# Antibody Fv substitutions at the interface with a glutaredoxin domain-containing protein

Target, glutaredoxin domain-containing protein from Caenorhabditis elegans: MGGVTSKVNVDVVQEQVKKDPVVMYTKTSCTFCNRAKDLFSDVRVAYKEVNLDTLKASQPDDYLGIVNGLVYTTRQTSVPQIFVCGRFIGGYTELDALRNSGHLFEAIAQCTGENSPKE

Starting Fv, numbered sequentially along each chain: VH: QVQLVQSGAEVKKPGASVKVSCKASGYTFTDYYINWVRQATGQGLEWMGGMNSKYDLRGYAQKFQGRVTMTTNTAISTAYMELSSLRSEDTAVYYCVRYEEKRGGGGVSSVSDPWGQGTLVTVSS VL: QSVLTQPPSASGTPGQRVTISCSGSSSNIGILYASWYQQLPGTAPKLLIYSNNKRASGVPDRFSGSKSGTSASLAIGGLQSEDEADYYCAALVKNGKITKVFGGGTRLTVL

The predicted pose of the binder on its target:
């Protein structure tokens, strides 16, 4: 059993979740993933979807390291796993709480302001 | 004028529940969020959660998940916060706060104004 | 302990300028959208500053806010006796998950 086949690519995950204000890891046939997508559509927030089933098929050599890096970062294996401004906020329940309390756009703006002039 | 008026002080025993009301006036109640914040005596402010009264949707801080229920009656422009399984450390002044979140013009405006006058809840044996 | 750190007290004399700091973790990403509240004794908090540096309606221009990195500041110029109060900052922060947090508060005394 080779240790290299069990690599944990935390740096790859960290880089991936910072490229877009909102990044969501999903699987095919995921009810709460669909609810999260509906929520983002309702509030007109763009997101980057990383479907883990598609990733396994298209990047088989990288898949395990990325999944292990994700689980190391979030301490969970269930989907959706949602990142806002590179920070893990949780799954659908946590996303829904931000939206329903009026704090979702405030959270997203934290990283969109990095590309704006200094205040 | 925009105003939030809360129910009066309450004294409760450990294990009981309390329900605080917050009546809004001077604005369209369903256009804004209501958030709840508490302050233990001599302590700082602690966010508890909030809700969107238009769609009857709520979001709670993780610390209070399972113990807090936030509701509204839009017909009378009133928000409610109920906290169950009370402990002595829940002794605090509880505030409702109107919350507006807008985006546009290259940014986000988050306005938490006004606050209710506060409701003292004392939990003692 | 709050992840937003404020000095527990500050003081000044009438006419002076006083600054109150609010510091977050250095590991945060992005720009912190800070707000500031004044709480007079026995009253509810009142919004002073939102979106880092914008004054709420009716707030005198001697109150100003600024932000740099993970830190925010409230400045009070031309200090008056009625400015004696507790002052709180607030922002969304990472504390495991993203959540709304208030600073621990600063008691301002006008001498």
């Amino acid at each position: 059993m080779g240790g290299v086949t069990s690599k944990v690519n935390v740096d790859v995950v960290q880089e991936q979740v910072k490229k877009d204000p909102v990044v969501m890891y999903t699987k095919t046939s995921c009810t709460f993933c669909n609810r999260a997508k509906d929520l983002f559509s309702d509030v007109r927030v763009a997101y980057k979807e990383v479907n883990l089933d598609t990733l396994k098929a298209s990047q088989p050599d990288d898949y395990l390291g990325i999944v292990n890096g994700l689980v190391y970062t979030t301490r969970q294996t269930s989907v959706p796993q949602i990142f806002v401004c590179g920070r893990f906020i949780g799954g659908y329940t946590e996303l829904d709480a931000l939206r329903n309390s009026g704090h979702l756009f405030e959270a997203i703006a934290q990283c969109t302001g990095e590309n704006s002039p200094k205040e | 004028q925009v105003q939030l008026v809360q129910s009066g002080a309450e004294v409760k025993k450990p294990g009981a529940s309390v329900k605080v009301s917050c009546k809004a006036s001077g604005y369209t109640f369903t256009d804004y969020y209501i958030n709840w914040v508490r302050q233990a005596t001599g302590q700082g402010l602690e966010w508890m959660g909030g809700m969107n009264s238009k769609y009857d949707l709520r979001g709670y801080a993780q610390k209070f998940q399972g113990r807090v229920t936030m509701t509204t009656n839009t017909a009378i422009s009133t928000a409610y916060m109920e906290l169950s399984s009370l402990r002595s450390e829940d002794t605090a002044v509880y505030y409702c706060v109107r919350y507006e979140e807008k985006r546009g013009g290259g940014g986000v405006s988050s306005v938490s104004d006004p606050w209710g006058q506060g409701t003292l809840v004392t939990v003692s044996s | 302990q709050s992840v937003l750190t404020q000095p527990p007290s500050a003081s000044g004399t009438p006419g002076q300028r006083v600054t109150i700091s609010c510091s977050g973790s250095s590991s945060n990403i992005g720009i912190l959208y800070a707000s500031w509240y004044q709480q007079l004794p026995g009253t509810a908090p009142k919004l002073l500053i939102y979106s880092n540096n914008k004054r709420a309606s009716g707030v005198p221009d001697r109150f100003s806010g600024s932000k740099s990195g993970t830190s925010a500041s409230l400045a009070i110029g031309g200090l008056q006796s009625e400015d004696e109060a507790d002052y709180y900052c607030a922002a969304l922060v990472k504390n495991g998950k993203i959540t709304k947090v208030f600073g621990g508060g600063t008691r301002l005394t006008v001498l």

All structures and binding outcomes here were predicted by computation, and none was measured.

## CDR-L1 and the target strand at R87

The first mutant combined light-chain I29V and G30K, and the model rated it less likely to bind than the starting design. Light-chain I29 had made a backbone hydrogen bond to target R87, while G30 had no stable contact. The mutant could not be placed reliably on the target. Valine keeps the same backbone groups, so a change in loop shape or the added positive charge may have been responsible.

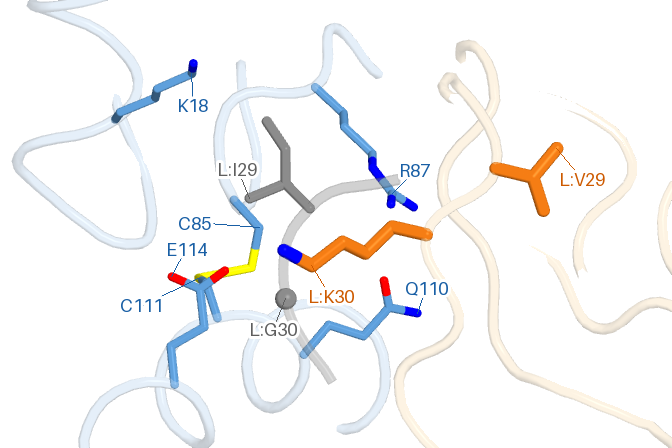
Light-chain I29V and G30K overlaid on the earlier pose, with old side chains in gray, new ones in orange, and target residues including R87 and Q110 in blue. Throughout, dashed lines are the polar contacts of just the one model drawn; the discussion ignores those that don't recur across predictions.

## The heavy chain at target N100 to H103 and the flanking light-chain loops

Heavy-chain N35P with Y99N also lowered the predicted likelihood of binding. Heavy-chain N35 had hydrogen-bonded to target H103 and the S101 backbone, and heavy-chain Y99 had lain against target H103 while bonding to it and to E106. No dependable pose emerged. Proline lacks the side-chain amide and asparagine lacks the ring, so either substitution could have undone this site.

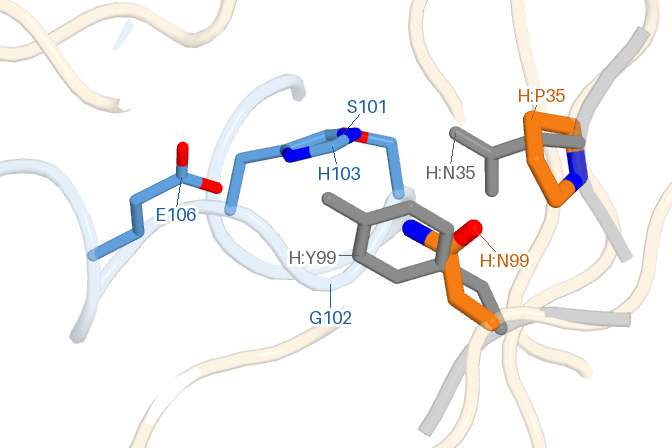
Heavy-chain N35P and Y99N overlaid on the earlier pose, with target S101, G102, H103 and E106.

With heavy-chain L57K and light-chain K94E, the Fv was more likely to bind by the model, and it became the best design so far. Heavy-chain K57 rested against target N100 as the leucine had. Light-chain K94 had lacked a consistent partner, whereas the glutamate grazed target R87 and F88. Attraction to the arginine may have helped, but these small contact changes did not clearly explain the gain.

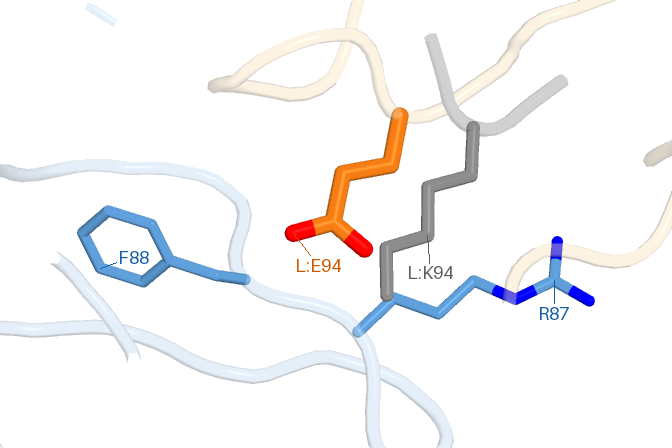
Light-chain K94E with target R87 and F88.

Adding heavy-chain Y33T and light-chain I98V to that design made predicted binding less likely. The ring of heavy-chain Y33 had covered target N100, S101 and G102, and light-chain I98 had made a nonpolar contact with target I89. Both replacements were smaller and may have left gaps, although the mutant's placement was too uncertain to show this.

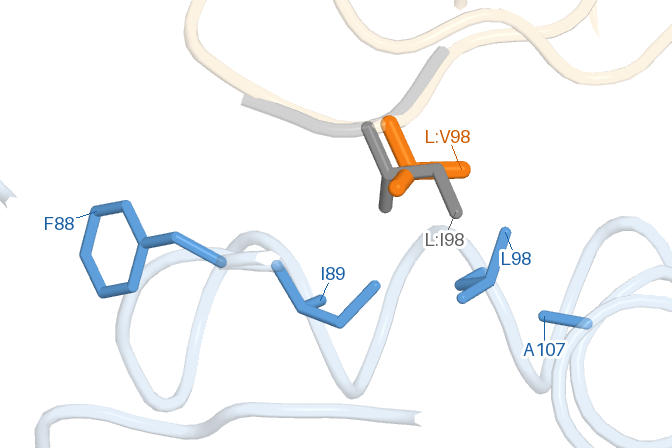
Light-chain I98V with target F88, I89, L98 and A107.

The mutant carrying heavy-chain S110T and light-chain L32F was modelled as more likely to bind, and both substitutions were carried forward. Light-chain L32 had leaned on target Q110, while the phenylalanine met target A107, a small nonpolar helix residue that plausibly suited a flat ring. Heavy-chain T110 kept the serine's slight contact with target E106 and also brushed G102.

Elsewhere, heavy-chain K57 gained a salt bridge to target D96, and heavy-chain N52 gained packing and a hydrogen bond with target N100. Hydrogen bonds from heavy-chain N35 to target H103 and from heavy-chain R58 to target N100 were lost. Neither substitution could be credited alone.

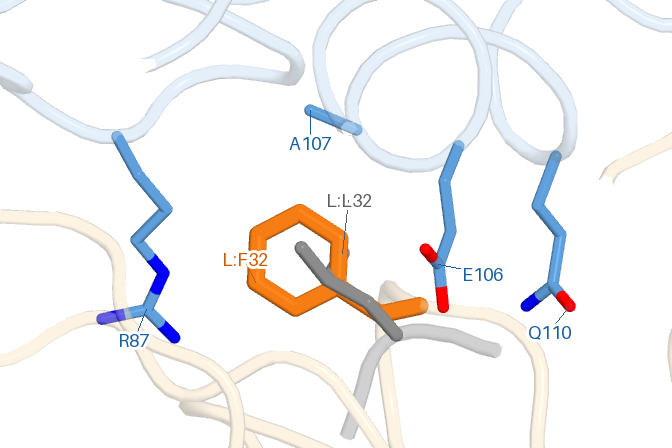
Light-chain L32F with target R87, E106, A107 and Q110.

## CDR-H3 at target F105 and CDR-L3 at target I89

Heavy-chain R103N with light-chain G30A was far less likely to bind than the best design so far, according to the model. Heavy-chain R103 had lain along target F105 and E119 and hydrogen-bonded to the V43 backbone, despite the nearby positive charge of target R44. Light-chain G30 had only skimmed target Q110. The mutant had no reliable pose. Asparagine was probably too short to replace the arginine, though an effect of alanine on the light-chain loop could not be excluded.

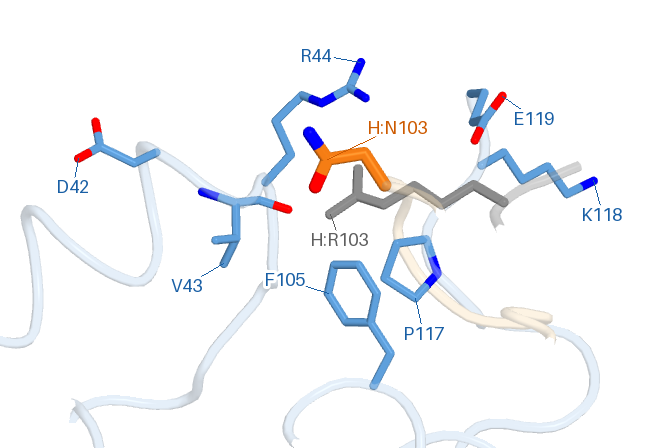
Heavy-chain R103N overlaid on the earlier pose, with target V43, R44, F105 and E119.

Light-chain G96T and I98P together reduced the computed chance of binding. The proline kept the isoleucine's contacts with target I89 and L98, and the threonine, like the glycine, touched the target only lightly. Between them, however, light-chain K97 lost its salt bridge to target E94. A stiffer loop may have held the lysine away from its partner.

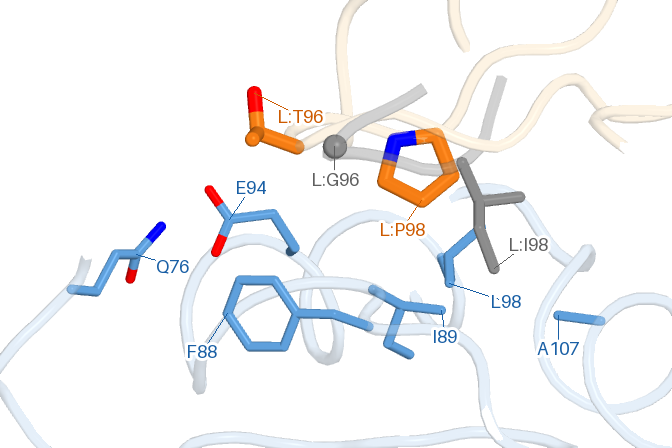
Light-chain G96T and I98P with target F88, I89, E94 and L98.

## CDR-H2, CDR-H3 and CDR-L1 along the target helices

The reversion heavy-chain K57L, paired with light-chain Y33G, made binding far less likely in the model. Heavy-chain K57 had contacted target N100 and formed the salt bridge to D96, while light-chain Y33 had sat against target A109 and Q110. No convincing arrangement of the complex was found. Leucine could not pair with the aspartate, but it had been compatible with the starting pose, which suggested that removing the light-chain side chain contributed.

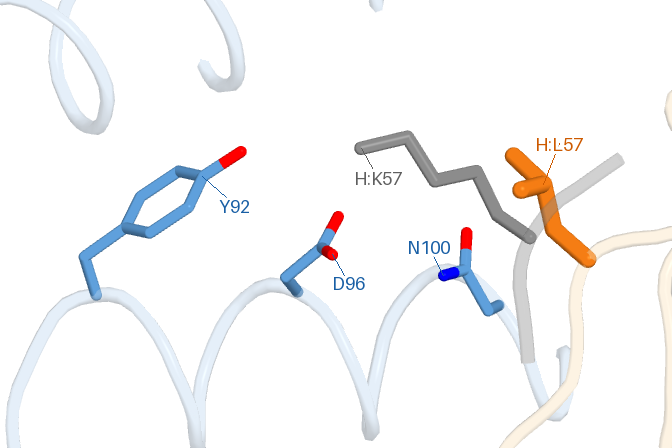
Heavy-chain K57L with target Y92, D96 and N100.

Heavy-chain R103Y and T110K likewise gave a mutant predicted to be far less likely to bind, with its position on the target unresolved. Tyrosine might cover target F105, but it lacks the charge and flexible reach of the arginine that had bonded to the target V43 backbone. Lysine may also have been too long for the place where heavy-chain T110 had brushed target G102 and E106, despite the opposite charge nearby.

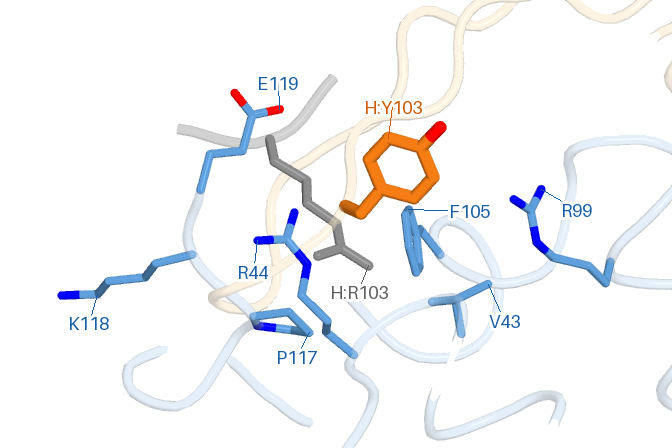
Heavy-chain R103Y overlaid on the earlier pose, with target V43, R44, F105 and E119.

For heavy-chain G50S with light-chain F32Y, the model found binding less likely, although both sites gained contacts. Where the glycine had hardly reached the target, the serine pressed against target S101 and hydrogen-bonded to its backbone. The tyrosine kept target A107 and added Q110. However, heavy-chain N35 lost its bond to the target S101 backbone, and heavy-chain N52 lost its hydrogen bonds to target N100. The serine may have displaced a better polar network than it supplied.

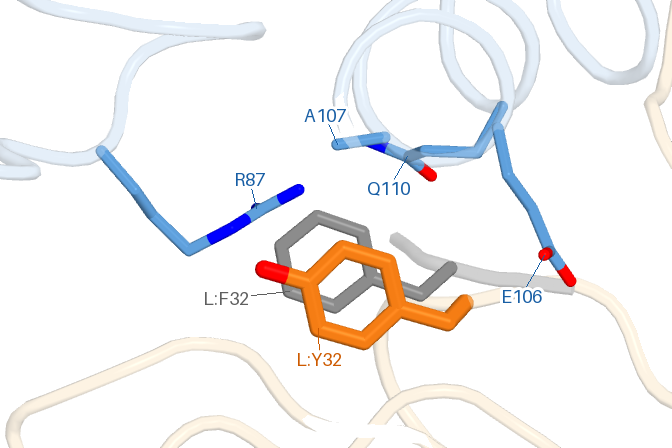
Light-chain F32Y with target R87, E106, A107 and Q110.

Light-chain Y33T with the reversion light-chain E94K was far more likely to bind by the model, and this mutant became the best design so far. The threonine retained the tyrosine's contacts with target A109 and Q110. Light-chain position 94 exchanged a salt bridge, which the glutamate had by then formed with target R87, for lysine packing against target I89.

In CDR-H3, heavy-chain V108 gained contact with target I108 and a backbone hydrogen bond to T112, and heavy-chain T110 bonded to the target E106 backbone. A compact residue at light-chain position 33 may have let the helix settle against CDR-H3, though the two substitutions were not separated. The gain came despite losses that included the salt bridge from heavy-chain K57 to target D96.

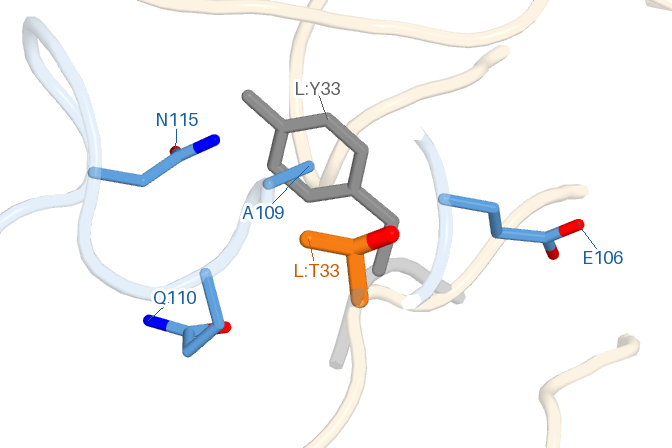
Light-chain Y33T with target E106, A109, Q110 and N115.

## The rim of the interface

Heavy-chain R58T and S109Y left the predicted likelihood of binding about the same and were not retained. The threonine made a backbone hydrogen bond to target N100, which the arginine had only grazed. The serine had skimmed target F105 and A109, and the tyrosine merely brushed F105. A new backbone bond between heavy-chain G106 and target G113 may have been offset by lost packing between heavy-chain T110 and target E106.

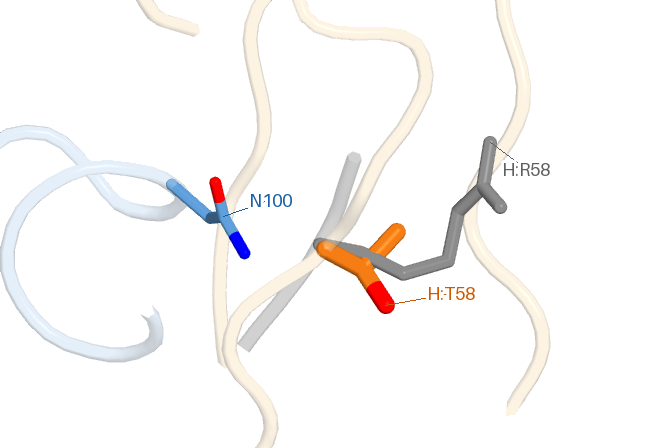
Heavy-chain R58T with target N100.

When heavy-chain S109Y was instead combined with heavy-chain G105S, modelled binding became far less likely. Heavy-chain G105 had made only glancing contact with target G113 and E114, as had heavy-chain S109 with target F105 and A109. The mutant could not be positioned with confidence, and those faint contacts did not explain so large a drop.

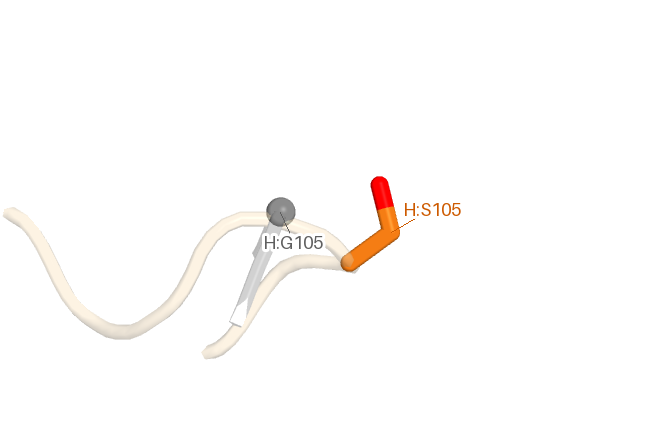
Heavy-chain G105S overlaid on the earlier pose, with no target residue near enough to draw.

Heavy-chain G105S with light-chain G30E was about as likely to bind as the best design so far, by the model, and was not kept. Neither new residue held a target contact, and only the heavy-chain glycine's faint ones were lost. Serine at that position was therefore tolerated in this pairing.

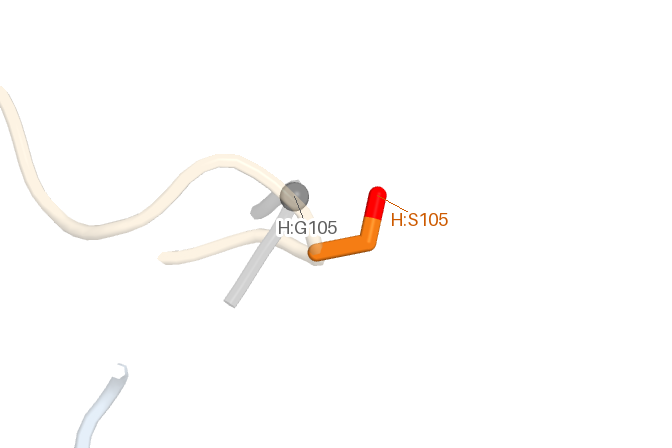
Heavy-chain G105S, with no target residue within drawing range.

Heavy-chain S53P with S109Y left the computed chance of binding essentially unchanged and was also set aside. Heavy-chain position 53 had no lasting contact before or after, and the tyrosine again skimmed target F105. The bond from heavy-chain G106 to target G113 reappeared, while heavy-chain Y33 lost a bond to the target R99 backbone and heavy-chain T110 lost its packing against target E106. Because heavy-chain G105S and S109Y were each tolerated with other partners, their joint effect may have reflected strain within CDR-H3.

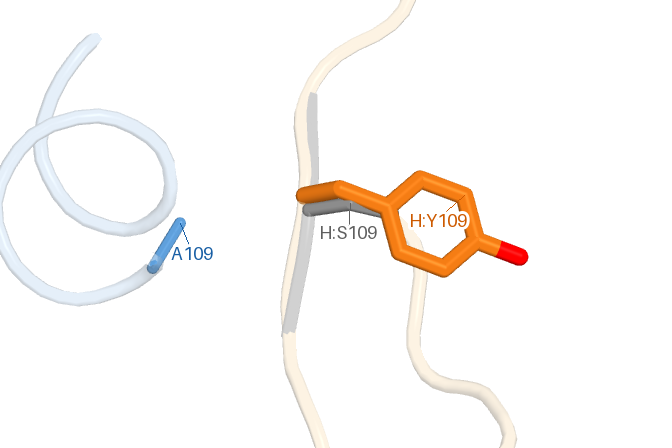
Heavy-chain S109Y with target A109.

## The interface as a whole

The best design overall carried heavy-chain L57K and S110T and light-chain L32F and Y33T, with light-chain K94 restored. The model placed it confidently and rated it far more likely to bind than the starting Fv.

Final sequence: VH: QVQLVQSGAEVKKPGASVKVSCKASGYTFTDYYINWVRQATGQGLEWMGGMNSKYDKRGYAQKFQGRVTMTTNTAISTAYMELSSLRSEDTAVYYCVRYEEKRGGGGVSTVSDPWGQGTLVTVSS VL: QSVLTQPPSASGTPGQRVTISCSGSSSNIGIFTASWYQQLPGTAPKLLIYSNNKRASGVPDRFSGSKSGTSASLAIGGLQSEDEADYYCAALVKNGKITKVFGGGTRLTVL

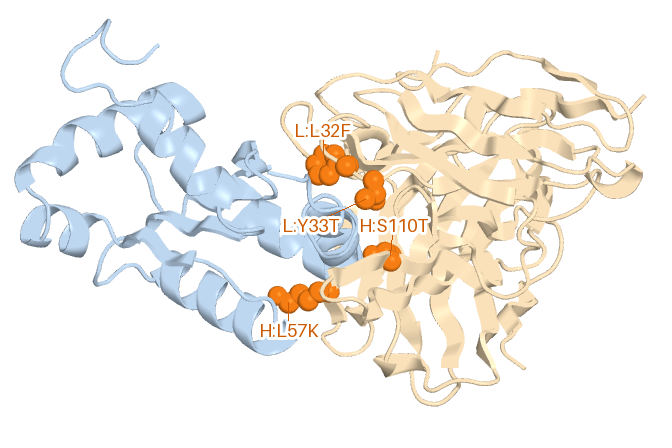
The final complex, with the target in pale blue, the Fv in pale orange and side chains that differ from the start as orange spheres.

The predictions favored a binder that enclosed target N100 to Q110. Aromatic heavy-chain Y33, W47 and Y99 covered target N100 to H103, while polar heavy-chain N35, N52 and E101 bonded to the target backbone, with glycine at heavy-chain position 50 apparently leaving them room. Target F105 was met by the long heavy-chain R103 and nonpolar V108, and target E106 by heavy-chain T110 and positively charged light-chain K100. In the light chain, the favored combination placed phenylalanine at position 32 against target A107, a compact threonine at 33 against target A109 and Q110, and aliphatic residues at 92 and 98 against the helix and target I89, respectively.

Because substitutions came in pairs, the features to avoid remained inferences. The predictions disfavored mutants that replaced heavy-chain R103, shrank heavy-chain Y33 or Y99, removed the side chain at light-chain position 33, altered light-chain I98, or combined heavy-chain G105S with S109Y. Salt bridges to target D96 and R87 appeared dispensable, and added contacts did not help when the hydrogen bonds to the backbone of target N100 and S101 were lost.